# A nanobody against adenylyl-sulfate kinase

The nanobody covers a surface of bacterial adenylyl-sulfate kinase formed by two helical stretches and the C-terminal tail, where hydrophobic side chains lie among acidic and polar ones.

Target: MSNIHPHATLPRQDKETLLGQSGVVLWFCGLSGSGKSTVAAGVERVLHQQGRFTIRLDGDNLRTGLNANLSFGDDDRLENIRRTAELAKILSQNGVIVLCSLITPRGIHRDLARGIIGPDFAEVYVKASYAACEARDVKGLYAKAAKGEVAHFTGRDSSFEEPQHADLVIDTEKLSVEDAVFEVLEFLSSRNAPV

Starting nanobody: EVQVVESGGGLVQPGGSLRLSCAASGFSSSTRILNMGWYRQAPGNQHERVAIISGKGRAKYPDSVKGRFTISRDNAKNTGYLQMNSLKSEDTAVYYCATFALFRGLTSPNYWGQGTQVTVSS

This is the structural model for those sequences.
Amino acid sequence: MSNIHPHATLPRQDKETLLGQSGVVLWFCGLSGSGKSTVAAGVERVLHQQGRFTIRLDGDNLRTGLNANLSFGDDDRLENIRRTAELAKILSQNGVIVLCSLITPRGIHRDLARGIIGPDFAEVYVKASYAACEARDVKGLYAKAAKGEVAHFTGRDSSFEEPQHADLVIDTEKLSVEDAVFEVLEFLSSRNAPV
Amino acid sequence: EVQVVESGGGLVQPGGSLRLSCAASGFSSSTRILNMGWYRQAPGNQHERVAIISGKGRAKYPDSVKGRFTISRDNAKNTGYLQMNSLKSEDTAVYYCATFALFRGLTSPNYWGQGTQVTVSS
């Protein structure tokens, strides 16, 4: 790494002027089944209708390509987060609105992402209790975890450390999807209003 | 049906002030206005956004009007306002109000008024 010489690129402001928007990373964290991807998809849909350019970085989708070589063990979970945060940083520094959906169960995981992305990072905690997520259990993962059929399942085999300083908390036990999407868009409006 | 109507334009001398109003009506109780914004267009130019305000009252302005223009809104009346002070001849334009709404089913149309003329002339 000692001989890496970065090349100059067009300034961020030029890219943001071209796109008519400001870059940001919304990092949706929370338990499996909390509604992270559903809320992120709703936000994406509305922003697109408004003429805003967005990119979704979903943990499952990334594992079909960029992160296909990563398992769910601790070292590979950390590497998955690192790669996702580096990609999100590149995109947001070019004026893209980036919507990331990853569980990121530990504070150190979220701190790593925040450290890489910097000021563009906004943590959106999609809150739902383990019991609520278990009752939803759309993929059958909670049932398998209860039988010991899934290793490293968050909330059963390893804790989910609730964020203490999330930039936005979305409680999906209390909010409809439409209300949750509105709250995220309202938060984003205060930071990245349309130009 | 949703309507957006601007008012308050007119002729003013340089250094003067005007207050524009934007009345948005026809929204159902389940519809929420995310943003209200003011845009202007001088002959031969593209639209320029001069102010935008969120439902929680956070406002943004381009450098060309920052410190001179102030946007506000009254959510109970679905009405927005643009206070324009220290007006300059380059502020001469048709001023349009736009509202960005969120409907059920996550549809987010925008609505534009017909515009109100502001002329700054000595």
């Amino acid at each position: 790494m000692s001989n890496i010489h970065p090349h100059a690129t067009l300034p961020r402001q030029d890219k943001e002027t071209l796109l008519g928007q400001s870059g940001v990373v919304l990092w949706f964290c929370g338990l499996s089944g909390s509604g992270k991807s559903t809320v992120a998809a709703g936000v994406e849909r509305v922003l697109h209708q408004q003429g805003r350019f967005t990119i979704r970085l979903d943990g499952d989708n990334l594992r079909t390509g960029l992160n296909a070589n990563l398992s769910f063990g601790d070292d590979d979970r950390l590497e998955n987060i690192r790669r996702t945060a580096e990609l999100a940083k590149i995109l947001s520094q070019n004026g893209v609105i980036v919507l990331c959906s990853l569980i990121t169960p530990r504070g150190i995981h979220r701190d790593l992402a925040r450290g890489i992305i910097g000021p563009d990072f906004a943590e959106v905690y999609v809150k739902a209790s383990y019991a609520a997520c278990e009752a939803r259990d759309v993929k059958g993962l909670y049932a398998k975890a209860a039988k010991g059929e899934v290793a490293h399942f968050t909330g059963r085999d390893s804790s989910f450390e609730e964020p203490q300083h999330a930039d936005l908390v979305i409680d999906t036990e209390k909010l409809s999807v439409e209300d949750a999407v509105f709250e995220v868009l309202e938060f984003l409006s205060s930071r990245n209003a349309p130009v | 049906e949703v309507q957006v109507v601007e008012s308050g334009g007119g002729l003013v001398q340089p250094g003067g002030s005007l207050r524009l109003s934007c009345a948005a009506s026809g929204f159902s109780s389940s519809t929420r206005i995310l943003n209200m914004g003011w845009y202007r267009q001088a002959p031969g130019n593209q639209h320029e956004r001069v102010a935008i305000i969120s439902g929680k009252g956070r406002a943004k302005y381009p450098d060309s009007v920052k410190g001179r223009f102030t946007i506000s809104r009254d959510n109970a009346k679905n009405t927005g306002y643009l206070q324009m002070n220290s007006l300059k001849s380059e502020d001469t334009a048709v001023y349009y109000c736009a509202t960005f709404a969120l409907f059920r089913g996550l549809t987010s149309p925008n609505y534009w008024g017909q515009g109100t003329q502001v002329t700054v002339s000595s």

All structures and binding changes here are computed predictions, not experimental observations. Residues are numbered sequentially along each chain, not by an antibody scheme. Each trial alters the parent sequence, meaning the best design so far.

## R32→H + K60→Y

Binder R32 in CDR1 forms a salt bridge with target D179 and rests on F182, while K60 in CDR2 hydrogen-bonds to target R191's backbone. What follows from R32→H + K60→Y?

The modelled interaction gets much weaker, and no reliable pose emerges. Histidine, shorter and mostly neutral, probably cannot maintain the salt bridge, though tyrosine may also contribute.

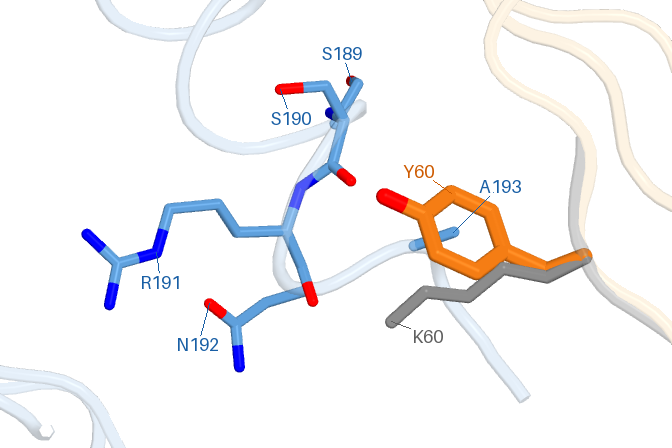
K60→Y is overlaid on the parent pose near target S190 and R191, with the old side chain gray, the new one orange and target residues blue. Only one of the repeated predictions is pictured each time, with dashes for its possible hydrogen bonds; the description keeps to bonds found in a majority of the models.

## L34→V + N35→T + R58→G + L102→I

Binder L34 and L102 both touch target F182, N35 hydrogen-bonds to target S189, and R58 lies against target S190. How does L34→V + N35→T + R58→G + L102→I fare?

It is predicted to impair binding. The pose is uncertain, but reshaping both leucines may loosen the hydrophobic fit.

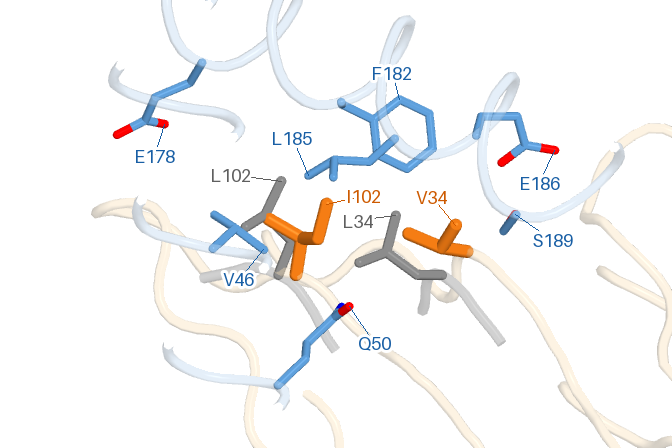
L34→V + L102→I appears with target V46, F182 and L185.

## L106→Q + S108→Q

In CDR3, binder L106 nestles among target G42, V46, E178 and V181, and S108 hydrogen-bonds to target Q49 and Q50. What does L106→Q + S108→Q do?

The calculation strongly disfavors it and cannot place the nanobody confidently. A polar amide plausibly suits leucine's largely nonpolar site poorly.

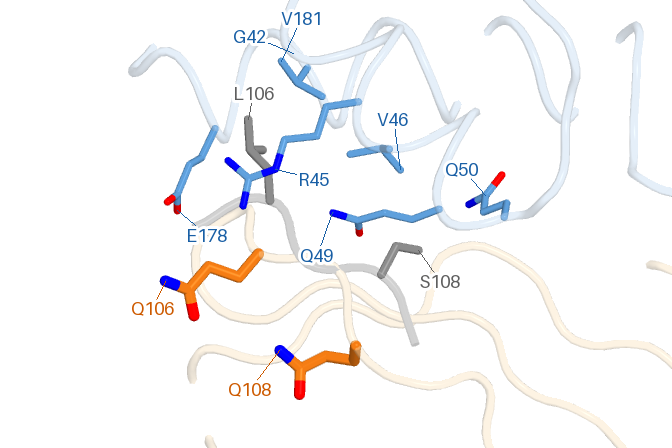
L106→Q + S108→Q is overlaid on the parent pose near target V46, Q49, Q50 and V181.

## I52→R + G55→E + K56→G + R104→F

Binder I52 contacts target A193, and K56 pairs with target E183; G55 and R104 graze target E186 and E178, respectively. What comes of I52→R + G55→E + K56→G + R104→F?

The set is predicted to be very harmful, with no dependable pose. Removing a positive charge and adding a negative one beside an acidic helix is one likely cause.

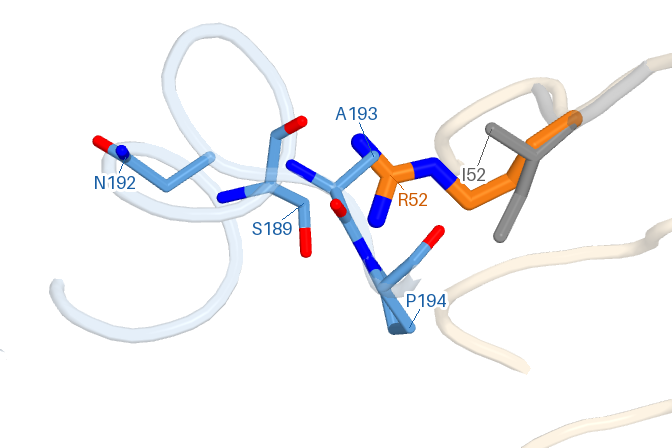
I52→R is overlaid on the parent pose near target A193 and P194.

## L34→F + R58→P + L102→R + S108→N

Binder L34 and L102 together cover target V46, F182 and L185, while R58 meets target S190 and S108 bonds to target Q49 and Q50. How does L34→F + R58→P + L102→R + S108→N compare?

The modelled interaction gets far weaker, and the pose is unresolved. Extra bulk and charge may disrupt the hydrophobic patch.

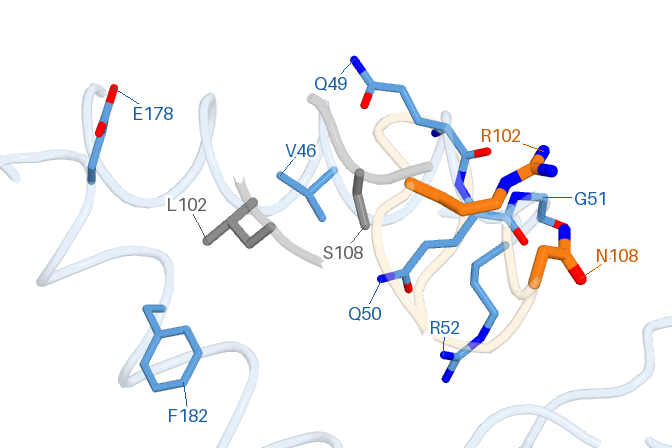
L102→R + S108→N is overlaid on the parent pose near target V46, Q50 and F182.

## K60→N + R104→P

Binder K60 bonds to target R191's backbone, and R104 only brushes target E178. What is the effect of K60→N + R104→P?

The pair is predicted to improve binding and enters the parent sequence. N60 has no lasting contact, P104 still brushes E178, and binder framework residue Y39 now meets target V195. Proline might stiffen CDR3, but neither replacement is tested alone.

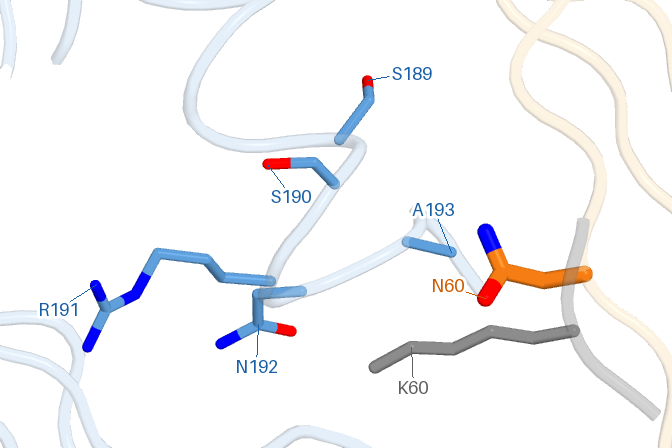
K60→N is shown near target S190, R191 and N192.

## F100→Y + T107→S

Binder F100 and T107 in CDR3 lightly touch target Q50 and Q49, respectively. What happens with F100→Y + T107→S?

The replacements are predicted to be harmless but offer no gain, so neither is kept. Y100 leans on Q50 and hydrogen-bonds to target V195's backbone, while binder L34 loses target L185. These changes may cancel.

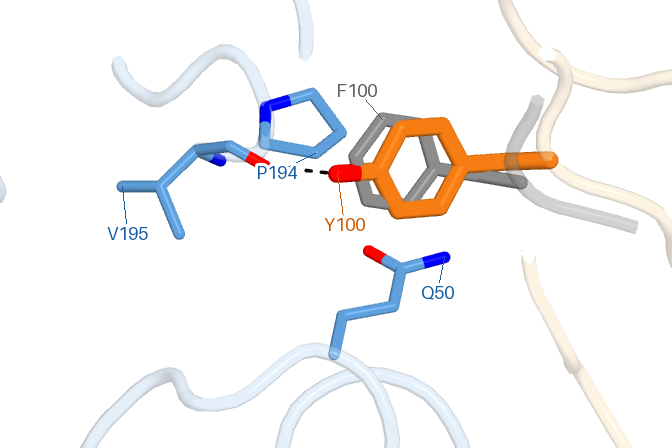
F100→Y appears with target Q50, P194 and V195.

## I52→R + S54→H + N60→F + P104→L

Binder I52 rests on target A193 and P194, and S54 hydrogen-bonds to target E186; N60 and P104 make little or no contact. Where does I52→R + S54→H + N60→F + P104→L lead?

It is predicted to impair binding severely, leaving no trustworthy pose. Both trials containing I52→R fare badly, suggesting without proof that arginine fits poorly against the tail.

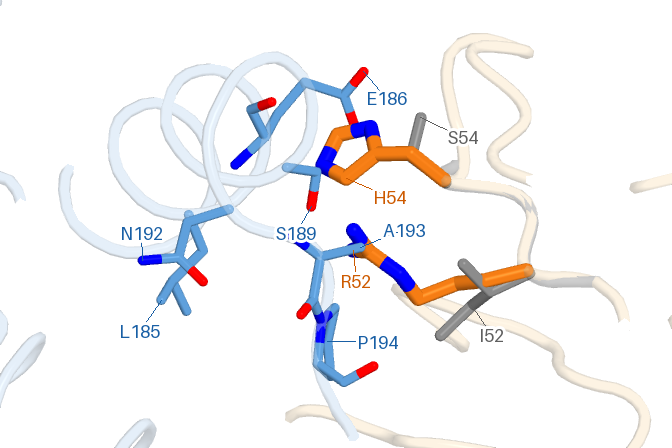
I52→R + S54→H is overlaid on the parent pose near target E186, A193 and P194.

## S54→N + S108→A

Binder S54 hydrogen-bonds to target E186, while S108 touches target V46 and bonds through its backbone to Q49. What does S54→N + S108→A change?

The modelled interaction gets weaker. A108 preserves those contacts, but N54 bonds to E186's backbone, and binder K56 loses its backbone bond to E186. That rearrangement may be costly in this parent sequence.

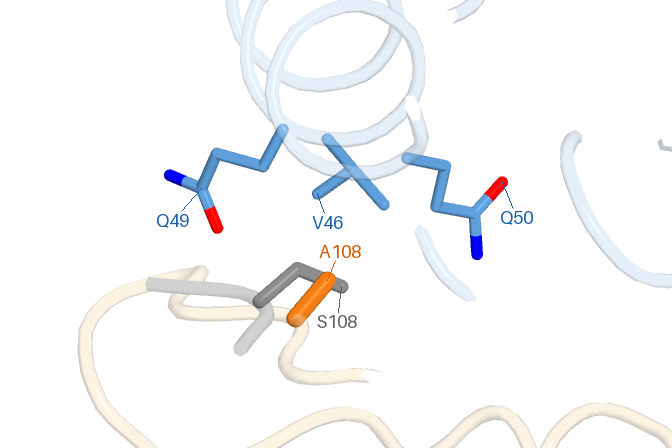
S108→A is shown with target V46, Q49 and Q50.

## L34→I + P109→Y

Binder L34 lies against target F182 and L185, whereas P109 in CDR3 has no stable partner. How does L34→I + P109→Y turn out?

The calculation favors it, and both replacements carry forward. I34 keeps the same partners, and Y109 skims target Q50. Binder F100 now packs against target V46 and Q50, while S108 trades its V46 contact for a hydrogen bond to target Q49. The gain may reflect a resettled CDR3.

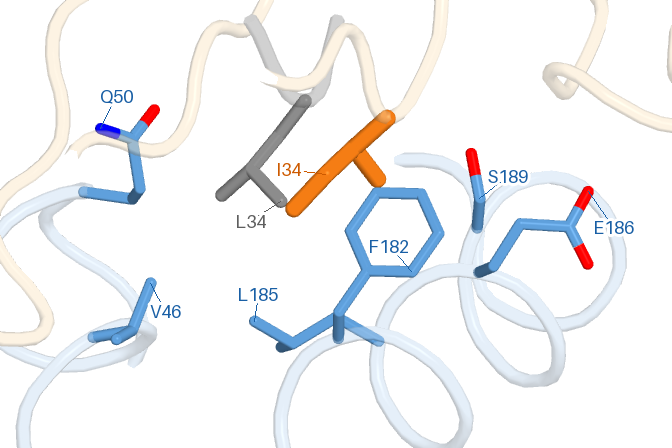
L34→I appears with target F182, L185 and S189.

## S54→N + R58→S + F100→L + S108→A

Binder S54 and R58 engage target E186, the latter through a salt bridge. Binder F100 covers target V46 and Q50, and S108 bonds to target Q49 and Q50. What results from S54→N + R58→S + F100→L + S108→A?

The modelled interaction gets stronger, making this the parent sequence. N54 bonds to E186's backbone, S58 bonds to target S190, and binder K56 takes over the E186 salt bridge. L100 only grazes Q50, while A108's backbone bonds to both glutamines. Since S54→N + S108→A is disfavored earlier, its effect apparently depends on the surrounding sequence.

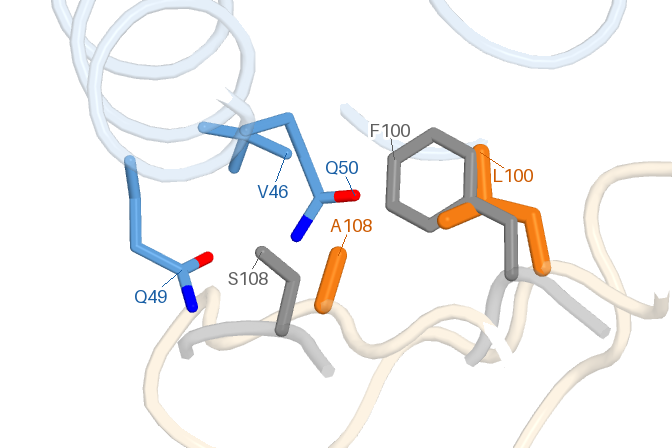
S108→A + F100→L is shown with target V46, Q49 and Q50.

## I34→L + G55→S

Binder I34 contacts target F182 and L185, and G55's backbone bonds to target E186. What does I34→L + G55→S bring?

It is predicted to be harmful. L34 keeps those partners and also reaches E186, to which S55 adds a hydrogen bond. However, binder K56 loses its E186 salt bridge and N35 its packing against target S189, which may outweigh the additions.

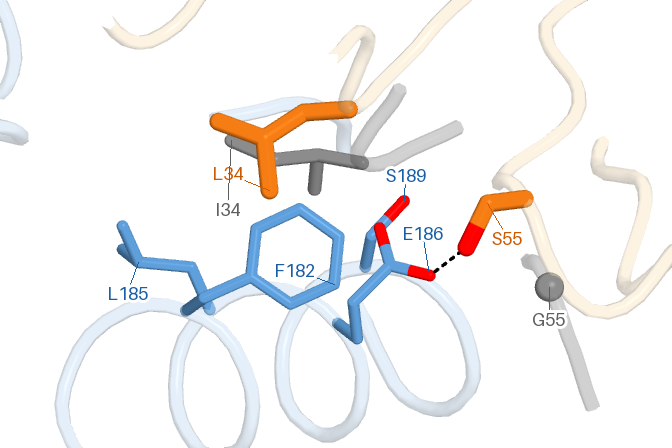
I34→L + G55→S appears with target F182, L185 and E186.

## G55→S + A108→T

The backbone of binder G55 bonds to target E186, and that of A108 to target Q49 and Q50. How does G55→S + A108→T fare?

The pair is disfavored by the calculation. S55 again adds a bond to E186, but T108 loses the glutamine bonds and touches target V46, which binder L102 relinquishes. Branched threonine may displace CDR3, although S55 could share the blame.

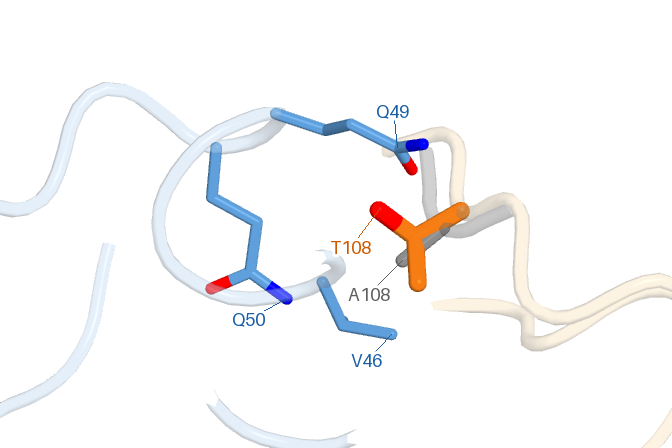
A108→T is shown with target V46, Q49 and Q50.

## I33→W + S58→A + P104→M + G105→F

Binder I33 grazes target F182 and E186, and S58 bonds to target S190. Binder P104 brushes target E178, to which G105's backbone bonds. What follows from I33→W + S58→A + P104→M + G105→F?

The modelled interaction gets much weaker. W33 stays peripheral, A58 merely touches S190, M104 loses contact, and F105 gives up the E178 bond to skim target R45. Glycine may permit a loop shape that phenylalanine cannot adopt.

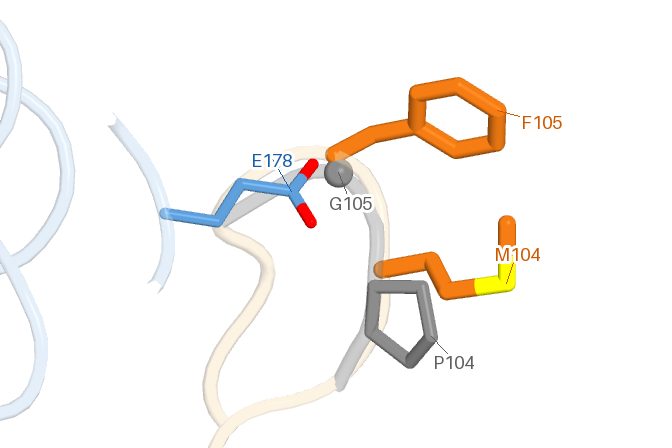
G105→F + P104→M appears beside target E178.

## S58→G + Y109→V

Binder S58 hydrogen-bonds to target S190, and Y109 just reaches target Q50. What is the effect of S58→G + Y109→V?

Predicted binding is essentially unchanged, and the parent sequence stays. G58 loses the bond and V109 remains marginal. Binder L100 gains packing against Q50 and L106 a backbone bond to target Q49, perhaps compensating.

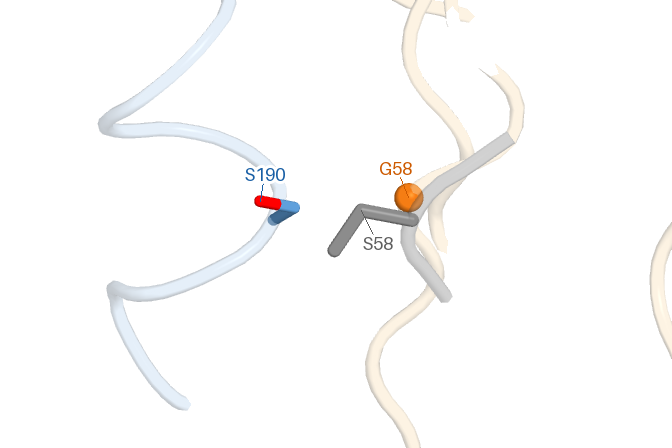
S58→G is shown beside target S190.

## S58→R + N110→H

Binder S58 and CDR3's N110 hydrogen-bond to target S190 and Q50, respectively. What happens with S58→R + N110→H?

The calculation is indifferent, so neither replacement is kept. R58 rests against S190 and H110 retains the Q50 bond, suggesting some tolerance at both positions.

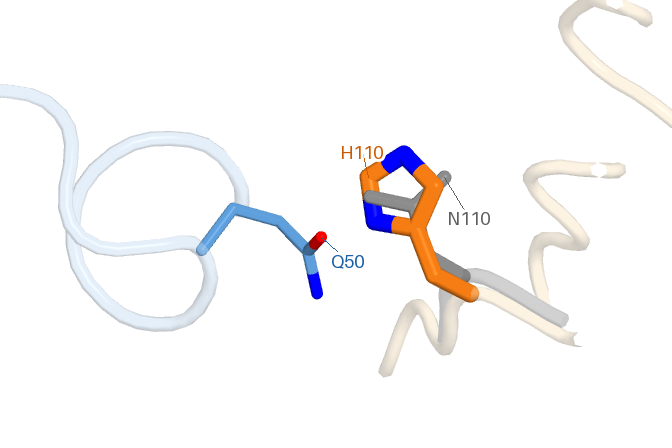
N110→H appears beside target Q50.

## The resulting design

The best design carries L34→I + S54→N + R58→S + K60→N + F100→L + R104→P + S108→A + P109→Y. Its modelled interaction is far stronger than the starting nanobody's, and its interface is predicted with confidence.

Final nanobody: EVQVVESGGGLVQPGGSLRLSCAASGFSSSTRIINMGWYRQAPGNQHERVAIINGKGSANYPDSVKGRFTISRDNAKNTGYLQMNSLKSEDTAVYYCATLALFPGLTAYNYWGQGTQVTVSS

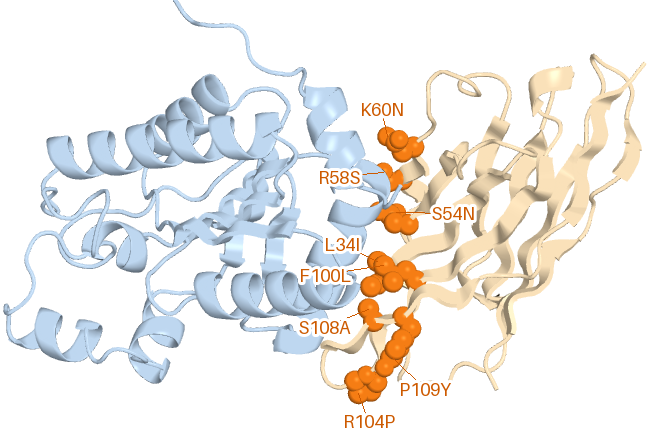
The final complex shows the target in pale blue and the binder in pale orange, with side chains that differ from the start as orange spheres.

## What this target wants from a binder

The predictions favor an aliphatic core, with binder I34, L102 and L106 covering target V46, V181, F182 and L185, and binder I52 against the tail. Around it, they favor positive side chains facing the acidic helix: binder R32 at target D179, and binder K56 at target E183 and E186. Small binder residues G55, G105 and A108 supply backbone hydrogen bonds, while position 58 appears more permissive.

Because replacements come in groups, individual preferences remain inferences. The calculation disfavors sets that put polar or charged groups at binder positions 52, 102 or 106, remove R32 or K56, or enlarge G55, G105 or A108.